A nanobody on the helical face and phenylalanine-rich tail of a RING finger and CHY zinc finger protein 1-like domain

The surface that this binder covers has two parts. One is a helical face that mixes lysine, arginine and glutamate with exposed tyrosine, phenylalanine and methionine. The other is a loop near the end of the chain, rich in phenylalanine and leucine. A binder here has to satisfy charge on one side and cover greasy, aromatic side chains on the other. The target is the RING finger and CHY zinc finger domain-containing protein 1-like protein, or one domain of it, and the stretch shown carries the His-Pro-Asp motif typical of J-domains. Every structure and every verdict on binding below is computed; none is a laboratory measurement.

Target sequence: MGVDYYNVLKVDRNATDDDLKRAYRKLAMKWHPDKNPNNKKEAEANFKQISEAYEASLPFSLFLFDR

Starting nanobody sequence: EVQLVESGGGLVQPGGSLRLSCAASDYSSNILRMGWYRQAPGKGREFVAAIPLYIKGRYADSVKGRFTISRDNSKNTVYLQMNSLRAEDTAVYYCAAVLIFDEDNVYWGQGTQVTVSS

Predicted starting complex, target first:
Amino acid sequence: MGVDYYNVLKVDRNATDDDLKRAYRKLAMKWHPDKNPNNKKEAEANFKQISEAYEASLPFSLFLFDR
Amino acid sequence: EVQLVESGGGLVQPGGSLRLSCAASDYSSNILRMGWYRQAPGKGREFVAAIPLYIKGRYADSVKGRFTISRDNSKNTVYLQMNSLRAEDTAVYYCAAVLIFDEDNVYWGQGTQVTVSS
Repeated sequence: MGVDYYNVLKVDRNATDDDLKRAYRKLAMKWHPDKNPNNKKEAEANFKQISEAYEASLPFSLFLFDR
Repeated sequence: EVQLVESGGGLVQPGGSLRLSCAASDYSSNILRMGWYRQAPGKGREFVAAIPLYIKGRYADSVKGRFTISRDNSKNTVYLQMNSLRAEDTAVYYCAAVLIFDEDNVYWGQGTQVTVSS
């Protein structure tokens, strides 16, 4: 089994899709390479980790652009 | 402001292949998901495939095994390799994207025509 995305995103195992989205946005704001120009290497590594966790948590219905 | 530009459409025989490209003209690094929808005349837009930043894409059942979506994050570009094309794949193909911090707004390209005929 892959990465425990609840731990990576720092959310409760009962987190809703909205909780996961909010957690990702907060961590992305912290680690996005554009937001960390003086620490790009560490920021890129963390950003990839949190993004992979978030992407793995998405149900197929949230993969659709249709609302 | 993100603008999406599709290319690679055209006329192809059944069983043939095409490769679609979609480049984001705004080079901000904020694009979360990119993907493809298609629309045949008189029908609504139909999901084809989508790919997030780092993990593999997802596909509509009708295209699994024939189409492959991939992404080049350094160019903010998504590709759709379409193999074993069929007449029912004929449609305008639209690129779509959402941004990390604004997932509720979908950006659409102008569309590129794919025509599969004998």

Residues are numbered sequentially along each chain, not by an antibody scheme. In the starting design, CDR2 of the binder lies against the helices: its Tyr54 spreads over target Phe47, Lys48, Ser51, Glu52 and Glu55. In CDR3, binder Phe101 packs on target Ala28 and Met29, while Asp104 forms a salt bridge with target Lys21. Binder Tyr37, Phe47, Ala50, Arg58, Ala96 and Val106 meet the phenylalanine-rich loop.

The first design combines L53Y + R58Y, both in CDR2. Leu53 packs on target Phe47 and its backbone hydrogen-bonds to target Glu55; Arg58 packs on target Phe60 and Phe63. The result is a large predicted loss, so the starting design remains the running best. The model no longer settles on a placement for the binder, which leaves no new contacts to read. Tyrosine is much bulkier than leucine, and crowding at position 53 is a plausible cause, though the pair cannot be separated.

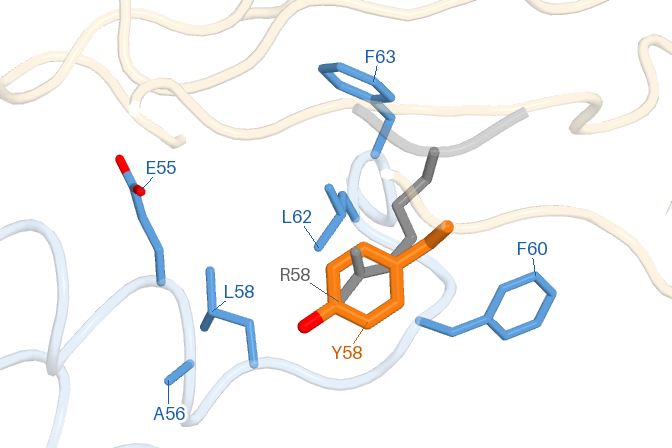
Close-up of R58Y, with the old side chain in gray, the new one in orange and target residues, including Phe60, Leu62 and Phe63, in blue. These views use one predicted model apiece and draw its polar contacts as dashes; some don't hold up in repeat predictions, and the text doesn't count them.

I51Y + P52R also falls in CDR2. Ile51 only grazes target Phe63, whereas Pro52 packs on target Glu55 and Phe63. Again there is a large predicted loss, and the running best is unchanged. No reliable placement emerges. Both new side chains are larger than the ones they replace, so a lack of room may be to blame, at either position or both.

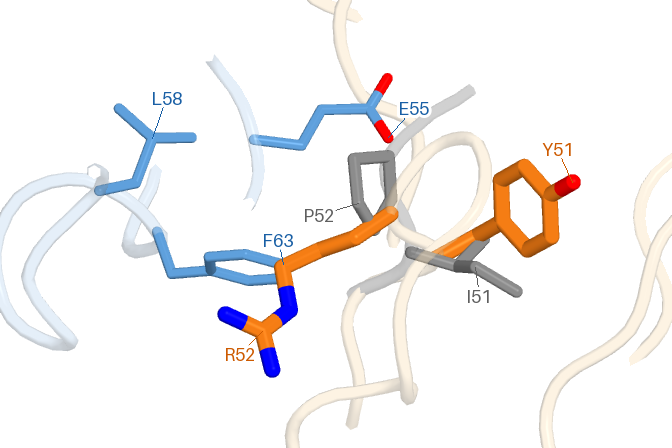
Close-up of I51Y and P52R laid onto the earlier design's pose, near target Glu55, Leu58 and Phe63.

The next design pairs I51N in CDR2 with A96P in CDR3, where Ala96 packs on target Phe65. It brings a predicted loss, plain but less severe, and is set aside. Pro96 still packs on Phe65, Asn51 finds no lasting contact with the target, and binder Ala50 loses its own packing on Phe65. Swapping a greasy side chain for a polar one at position 51 may disturb this part of the binder, but A96P could contribute as well.

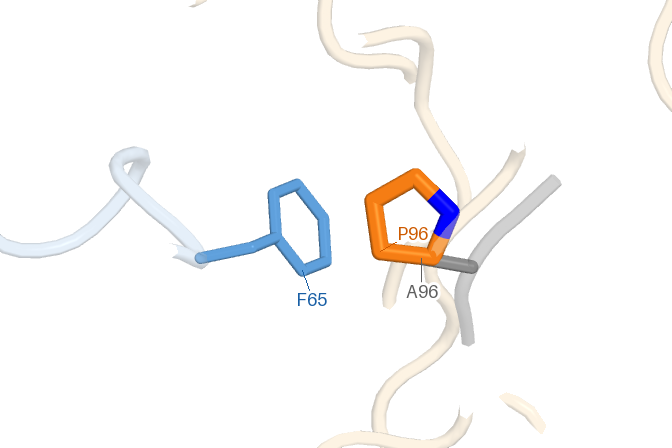
Close-up of A96P beside target Phe65.

Y54N is a single change in CDR2. Tyr54 has the broadest contact described so far, reaching target Phe47, Lys48, Ser51, Glu52 and Glu55, with a backbone hydrogen bond to Glu55 as well. Replacing it gives a large predicted loss, and Tyr54 stays. The model finds no dependable pose. Asparagine is small and has no aromatic ring, so it probably cannot cover the same stretch of helix.

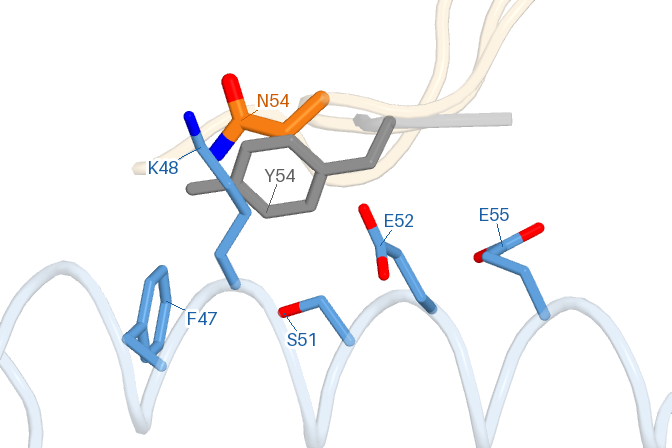
Close-up of Y54N near target Phe47, Lys48, Ser51, Glu52 and Glu55.

P52L tests position 52 by itself, where proline packs on target Glu55 and Phe63. Here too the outcome is a large predicted loss, and proline is retained. With no trustworthy placement, the contacts cannot say why. Leucine is greasy like proline, so loss of greasy character is an unlikely explanation; its longer, more flexible side chain may simply suit this spot less well.

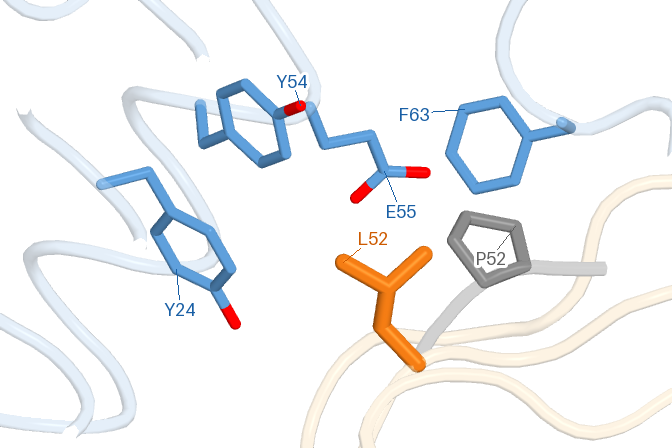
Close-up of P52L near target Tyr24, Tyr54, Glu55 and Phe63.

I55V + R58V trims two CDR2 side chains. Ile55 packs on target Glu52 and Glu55 and makes a backbone hydrogen bond to Glu55; Arg58 packs on target Phe60 and Phe63. The prediction barely moves, neither gain nor loss, and the running best stands. Both valines keep the contacts of the residues they replace. Elsewhere, binder Ser29 gains a hydrogen bond to target Asp34, and binder Glu103 a salt bridge with target Lys21. Packing on the phenylalanines seems not to need the charge of Arg58.

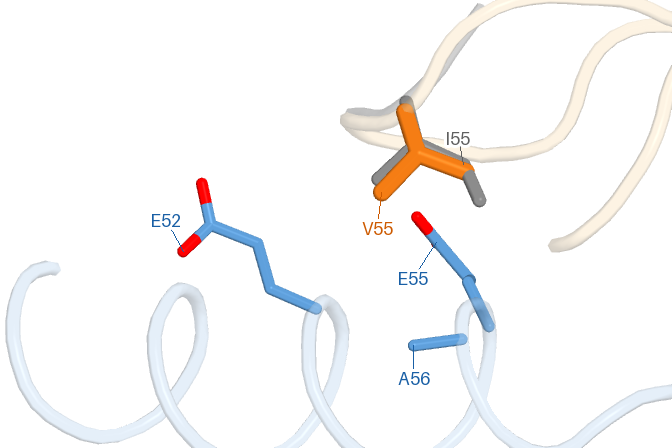
Close-up of I55V near target Glu52, Glu55 and Ala56.

L32Q + R58I + E103P touches all three CDRs. Leu32, in CDR1, packs on target Tyr24. Arg58 packs on target Phe60 and Phe63. Glu103, in CDR3, packs on target Lys21 and Tyr54 and hydrogen-bonds to Tyr54. Together the changes bring a predicted gain, and all three are carried forward in a new running best. Gln32 now packs on target Tyr54, Ile58 on Phe60, and Pro103 on Lys21 and Arg25. Binder Ser29 hydrogen-bonds to target Asp34, while Ile55 no longer packs on Glu52. Some contacts are won and others given up, so they do not show which change matters.

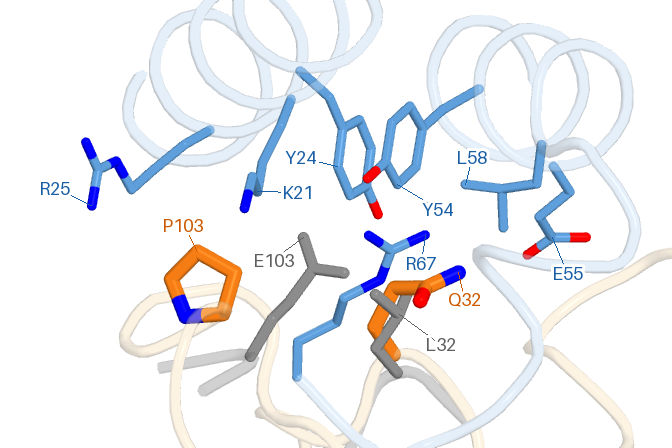
Close-up of L32Q and E103P near target Lys21, Tyr24, Arg25 and Tyr54.

F101Y + V106P alters CDR3. In the running best, Phe101 packs on target Ala28, Met29, His32 and Lys35, and Val106 has no steady contact with the target. The pair leads to a predicted loss and is not kept. Tyr101 is left with only a backbone hydrogen bond to target Arg25, although Pro106 now packs on Phe65 and Gln32 on Tyr24. The bonds and packing of Ser29 with Asp34 and of Pro103 with Arg25 disappear. The added hydroxyl may sit poorly where phenylalanine packs, but V106P could also be responsible.

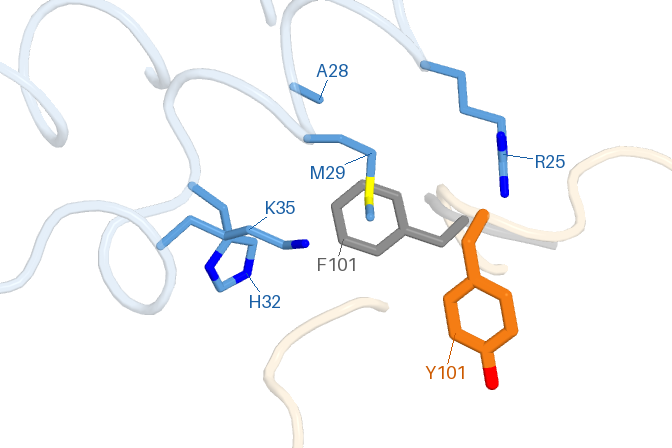
Close-up of F101Y near target Arg25, Ala28, Met29, His32 and Lys35.

I55T stands alone in CDR2. Ile55 packs on target Glu55 and holds it with a backbone hydrogen bond. No real change is predicted, so isoleucine stays for now. Thr55 keeps both contacts and adds a side-chain hydrogen bond to Glu55. Gln32 also packs on target Tyr24, but binder Tyr54 loses its packing on Glu55. The new polar contact and the lost packing may roughly offset each other.

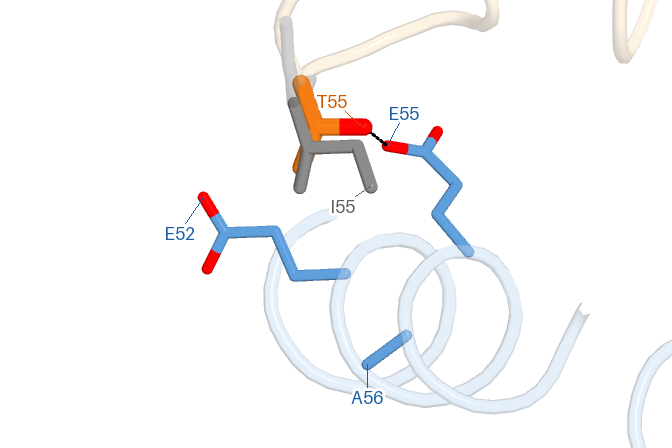
Close-up of I55T near target Glu52, Glu55 and Ala56.

L53F + I55T + V98P spans CDR2 and CDR3. Leu53 packs on target Phe47 with a backbone hydrogen bond to Glu55, Ile55 contacts Glu55 as before, and Val98 has no steady contact. The combination suffers a large predicted loss, and none of it is retained. No firm pose remains. Because I55T alone leaves this same background unmoved, suspicion falls on the other two changes or on the combination; phenylalanine may be too bulky at position 53.

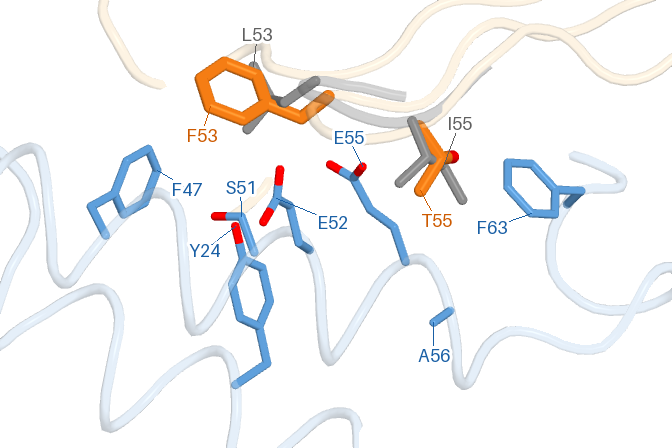
Close-up of L53F and I55T laid onto the earlier design's pose, near target Phe47, Ser51, Glu52 and Glu55.

Y54F + I55V + I58L makes three conservative changes in CDR2. Tyr54 covers target Phe47, Lys48, Ser51, Glu52 and Glu55, Ile55 contacts Glu55, and Ile58 packs on Phe60. The predicted outcome is level with the running best, which is left as it is. Phe54 and Val55 reproduce the earlier contacts, and Leu58 adds packing on Phe63. The aromatic ring at position 54 appears to matter more than its hydroxyl.

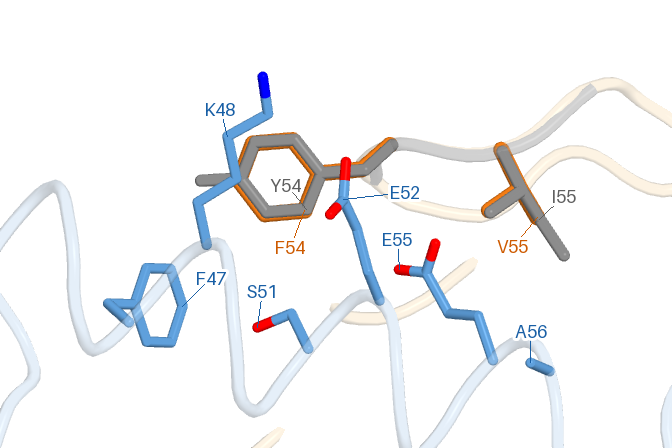
Close-up of Y54F and I55V near target Phe47, Lys48, Ser51, Glu52 and Glu55.

R33K + Y59L + A96M changes one residue in each CDR. Arg33 packs on target Phe63, Tyr59 just brushes Phe60, and Ala96 has no steady contact in the running best. The outcome is a large predicted loss, and the three are dropped. The binder's placement becomes unreliable, so the contacts cannot assign blame. Methionine is much larger than alanine and may be hard to accommodate, but either of the other changes could be the cause.

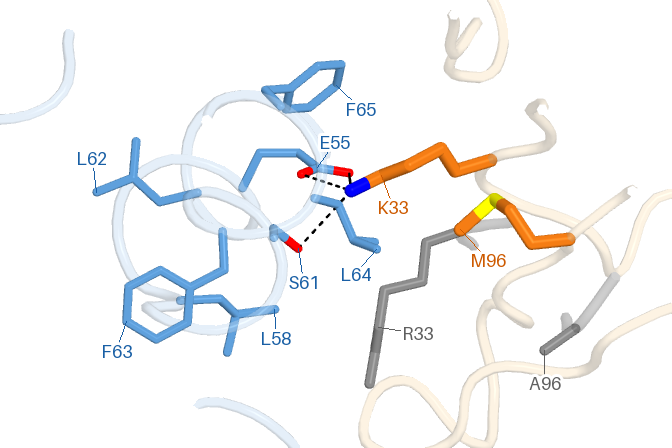
Close-up of R33K and A96M near target Leu62, Phe63, Leu64 and Phe65.

L53G strips the side chain from position 53 in CDR2, where leucine packs on target Phe47 and its backbone bonds to Glu55. This yields a predicted loss, and leucine remains. Gly53 preserves the backbone hydrogen bond but not the packing on Phe47; the bond between binder Ser29 and target Asp34 goes too. The missing greasy side chain is the likely reason.

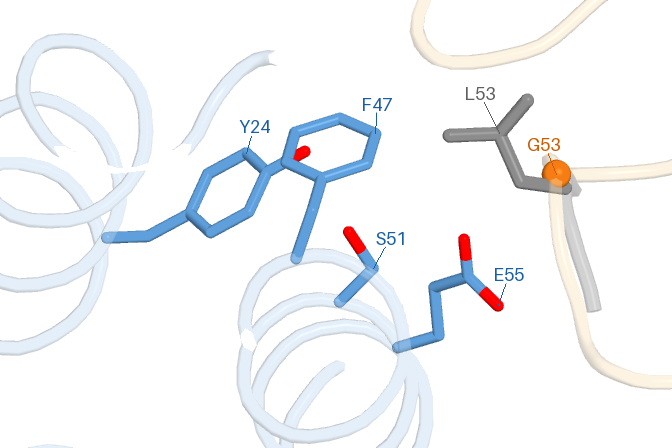
Close-up of L53G near target Tyr24, Phe47, Ser51 and Glu55.

I58R + P103N restores the starting arginine in CDR2 and puts a polar residue in CDR3. Ile58 packs on target Phe60, and Pro103 on Lys21 and Arg25. There is a predicted gain, and both changes enter the new running best, alongside L32Q. Arg58 packs on Phe60 and Leu62 and its side chain hydrogen-bonds to the backbone of Phe60. Asn103 keeps the packing on Lys21 and Arg25 and adds hydrogen bonds to Arg25 and to the backbone of Lys21. Gln32 now packs on target Tyr24 and bonds to Glu55, and Arg33 packs on Leu62. In exchange, Ser29 loses Asp34, binder Phe47 loses Leu64, and Ile100 loses Tyr24. The new side chains' ability to hydrogen-bond probably helps, but the credit is shared.

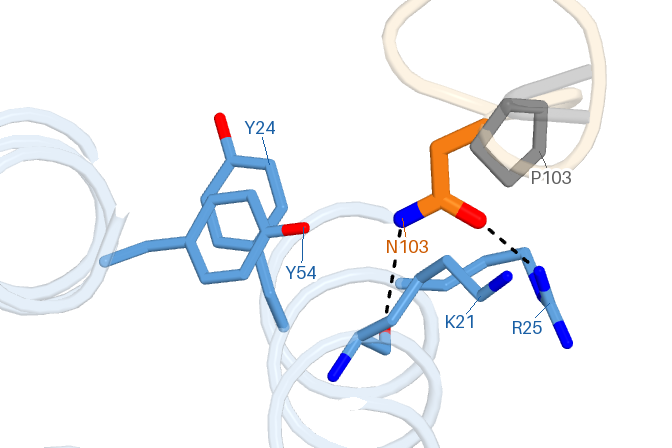
Close-up of P103N near target Lys21, Tyr24, Arg25 and Tyr54.

Y59N replaces a CDR2 tyrosine that scarcely reaches target Phe60. The consequence is a predicted loss, and tyrosine stays. Asn59 has no steady contact with the target. Around it, binder Tyr37 trades Phe63 for Phe65, Pro52 and Arg58 gain Phe63, Phe47 loses Ser61, and Ala50 loses Leu62. Since Tyr59 does so little at the interface, these contacts don't explain the drop; its bulk may instead help support the binder's own loop.

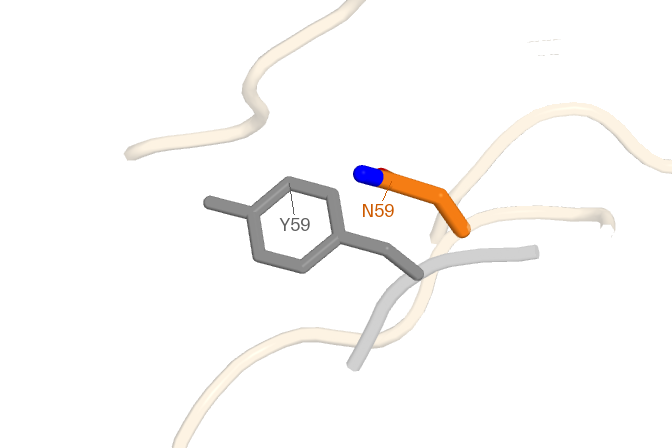
Close-up of Y59N, with no target residue close enough to be drawn.

I55T returns, now in a background with Gln32, Arg58 and Asn103. Ile55 again packs on target Glu55 and makes its backbone hydrogen bond. This time there is a large predicted gain, and Thr55 joins the running best. It retains both contacts and adds a side-chain hydrogen bond to Glu55. Binder Tyr37 gains packing on Phe65 and a hydrogen bond to Asp66, and Val106 packs on Phe65, while Arg58 gives up its bond to the backbone of Phe60. A polar side chain suits a glutamate, but the same bond forms in the earlier background without benefit, so the contacts at position 55 do not account for the difference.

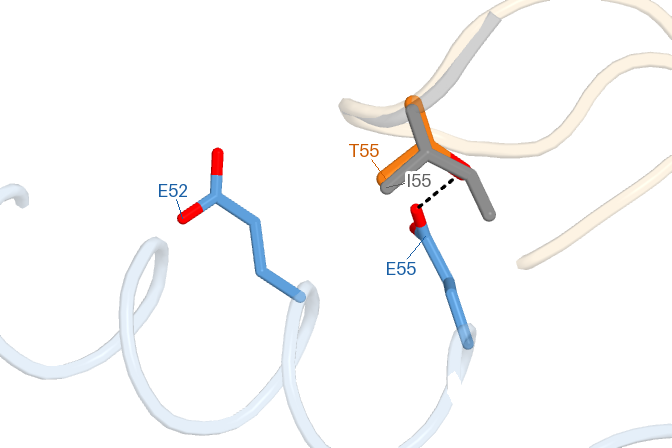
Close-up of I55T near target Glu52 and Glu55.

Q32R alters CDR1, where Gln32 packs on target Tyr24 and hydrogen-bonds to Glu55. The change causes a large predicted loss, and glutamine is kept. No dependable pose is found. A positive charge might be expected to welcome Glu55, so simple charge matching does not explain the result.

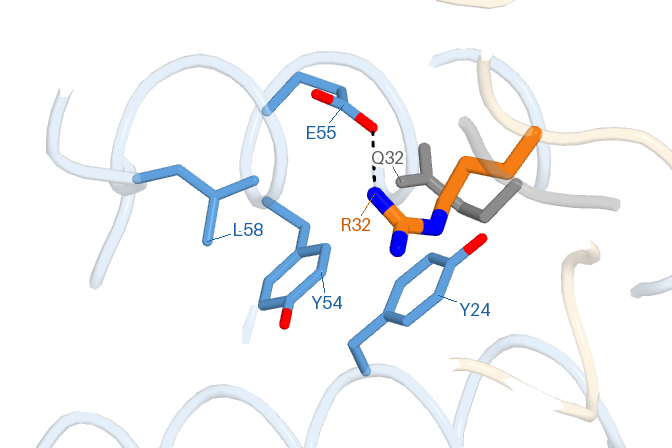
Close-up of Q32R near target Tyr24, Tyr54, Glu55 and Leu58.

The overall best is therefore the design completed by the second use of I55T. It differs from the start by L32Q + I55T + E103N, with Arg58 back in place, and shows a large predicted gain over the starting design with a confidently modelled interface.

Final nanobody sequence: EVQLVESGGGLVQPGGSLRLSCAASDYSSNIQRMGWYRQAPGKGREFVAAIPLYTKGRYADSVKGRFTISRDNSKNTVYLQMNSLRAEDTAVYYCAAVLIFDNDNVYWGQGTQVTVSS

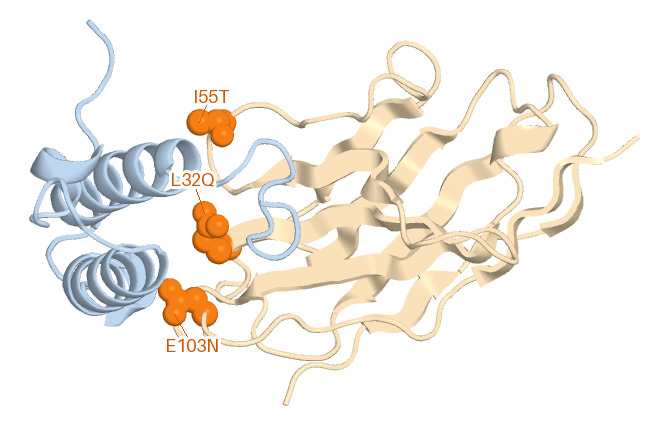
The whole final complex, with the target in pale blue, the binder in pale orange and the side chains that differ from the start as orange spheres.

What this target wants, as far as the predictions favor anything, is a binder that treats its two parts differently. Against the helices, position 54 favors a broad aromatic side chain: tyrosine serves well, phenylalanine is tolerated among other conservative changes, and asparagine is not. Position 53 favors leucine, which packs on target Phe47; glycine is too little, and the bulkier aromatics appear only in combinations that fail in the model. Position 52 favors proline over leucine, and arginine fares no better in its one pairing. Phenylalanine at 101 covers Ala28, Met29, His32 and Lys35, and the predictions give no encouragement to tyrosine there, though that test included a second change.

The charged and polar spots call for more care. Target Glu55 is met by Gln32 and Thr55. Position 55 accepts isoleucine, valine or threonine, and the advantage of threonine depends on the background; at 32, arginine is best avoided. Near target Lys21 and Arg25, Asp104 offers a matching negative charge, though no design tests it, while Asn103 adds hydrogen bonds and arrives as part of a gain.

Toward the phenylalanine-rich loop, position 58 is forgiving: valine, isoleucine, leucine and arginine all appear in designs that hold level or gain, while tyrosine is seen only in a failing pair. Tyr37, Phe47 and Val106 supply aromatic and greasy contact there in the final model. Tyr59 deserves to stay despite its slight contact, and changes at Ile51, Arg33, Ala96 and Val98 find no support, although each is tried only in company. Above all, the predictions favor filling the greasy spots without overfilling them, and checking a polar change again when its surroundings have changed.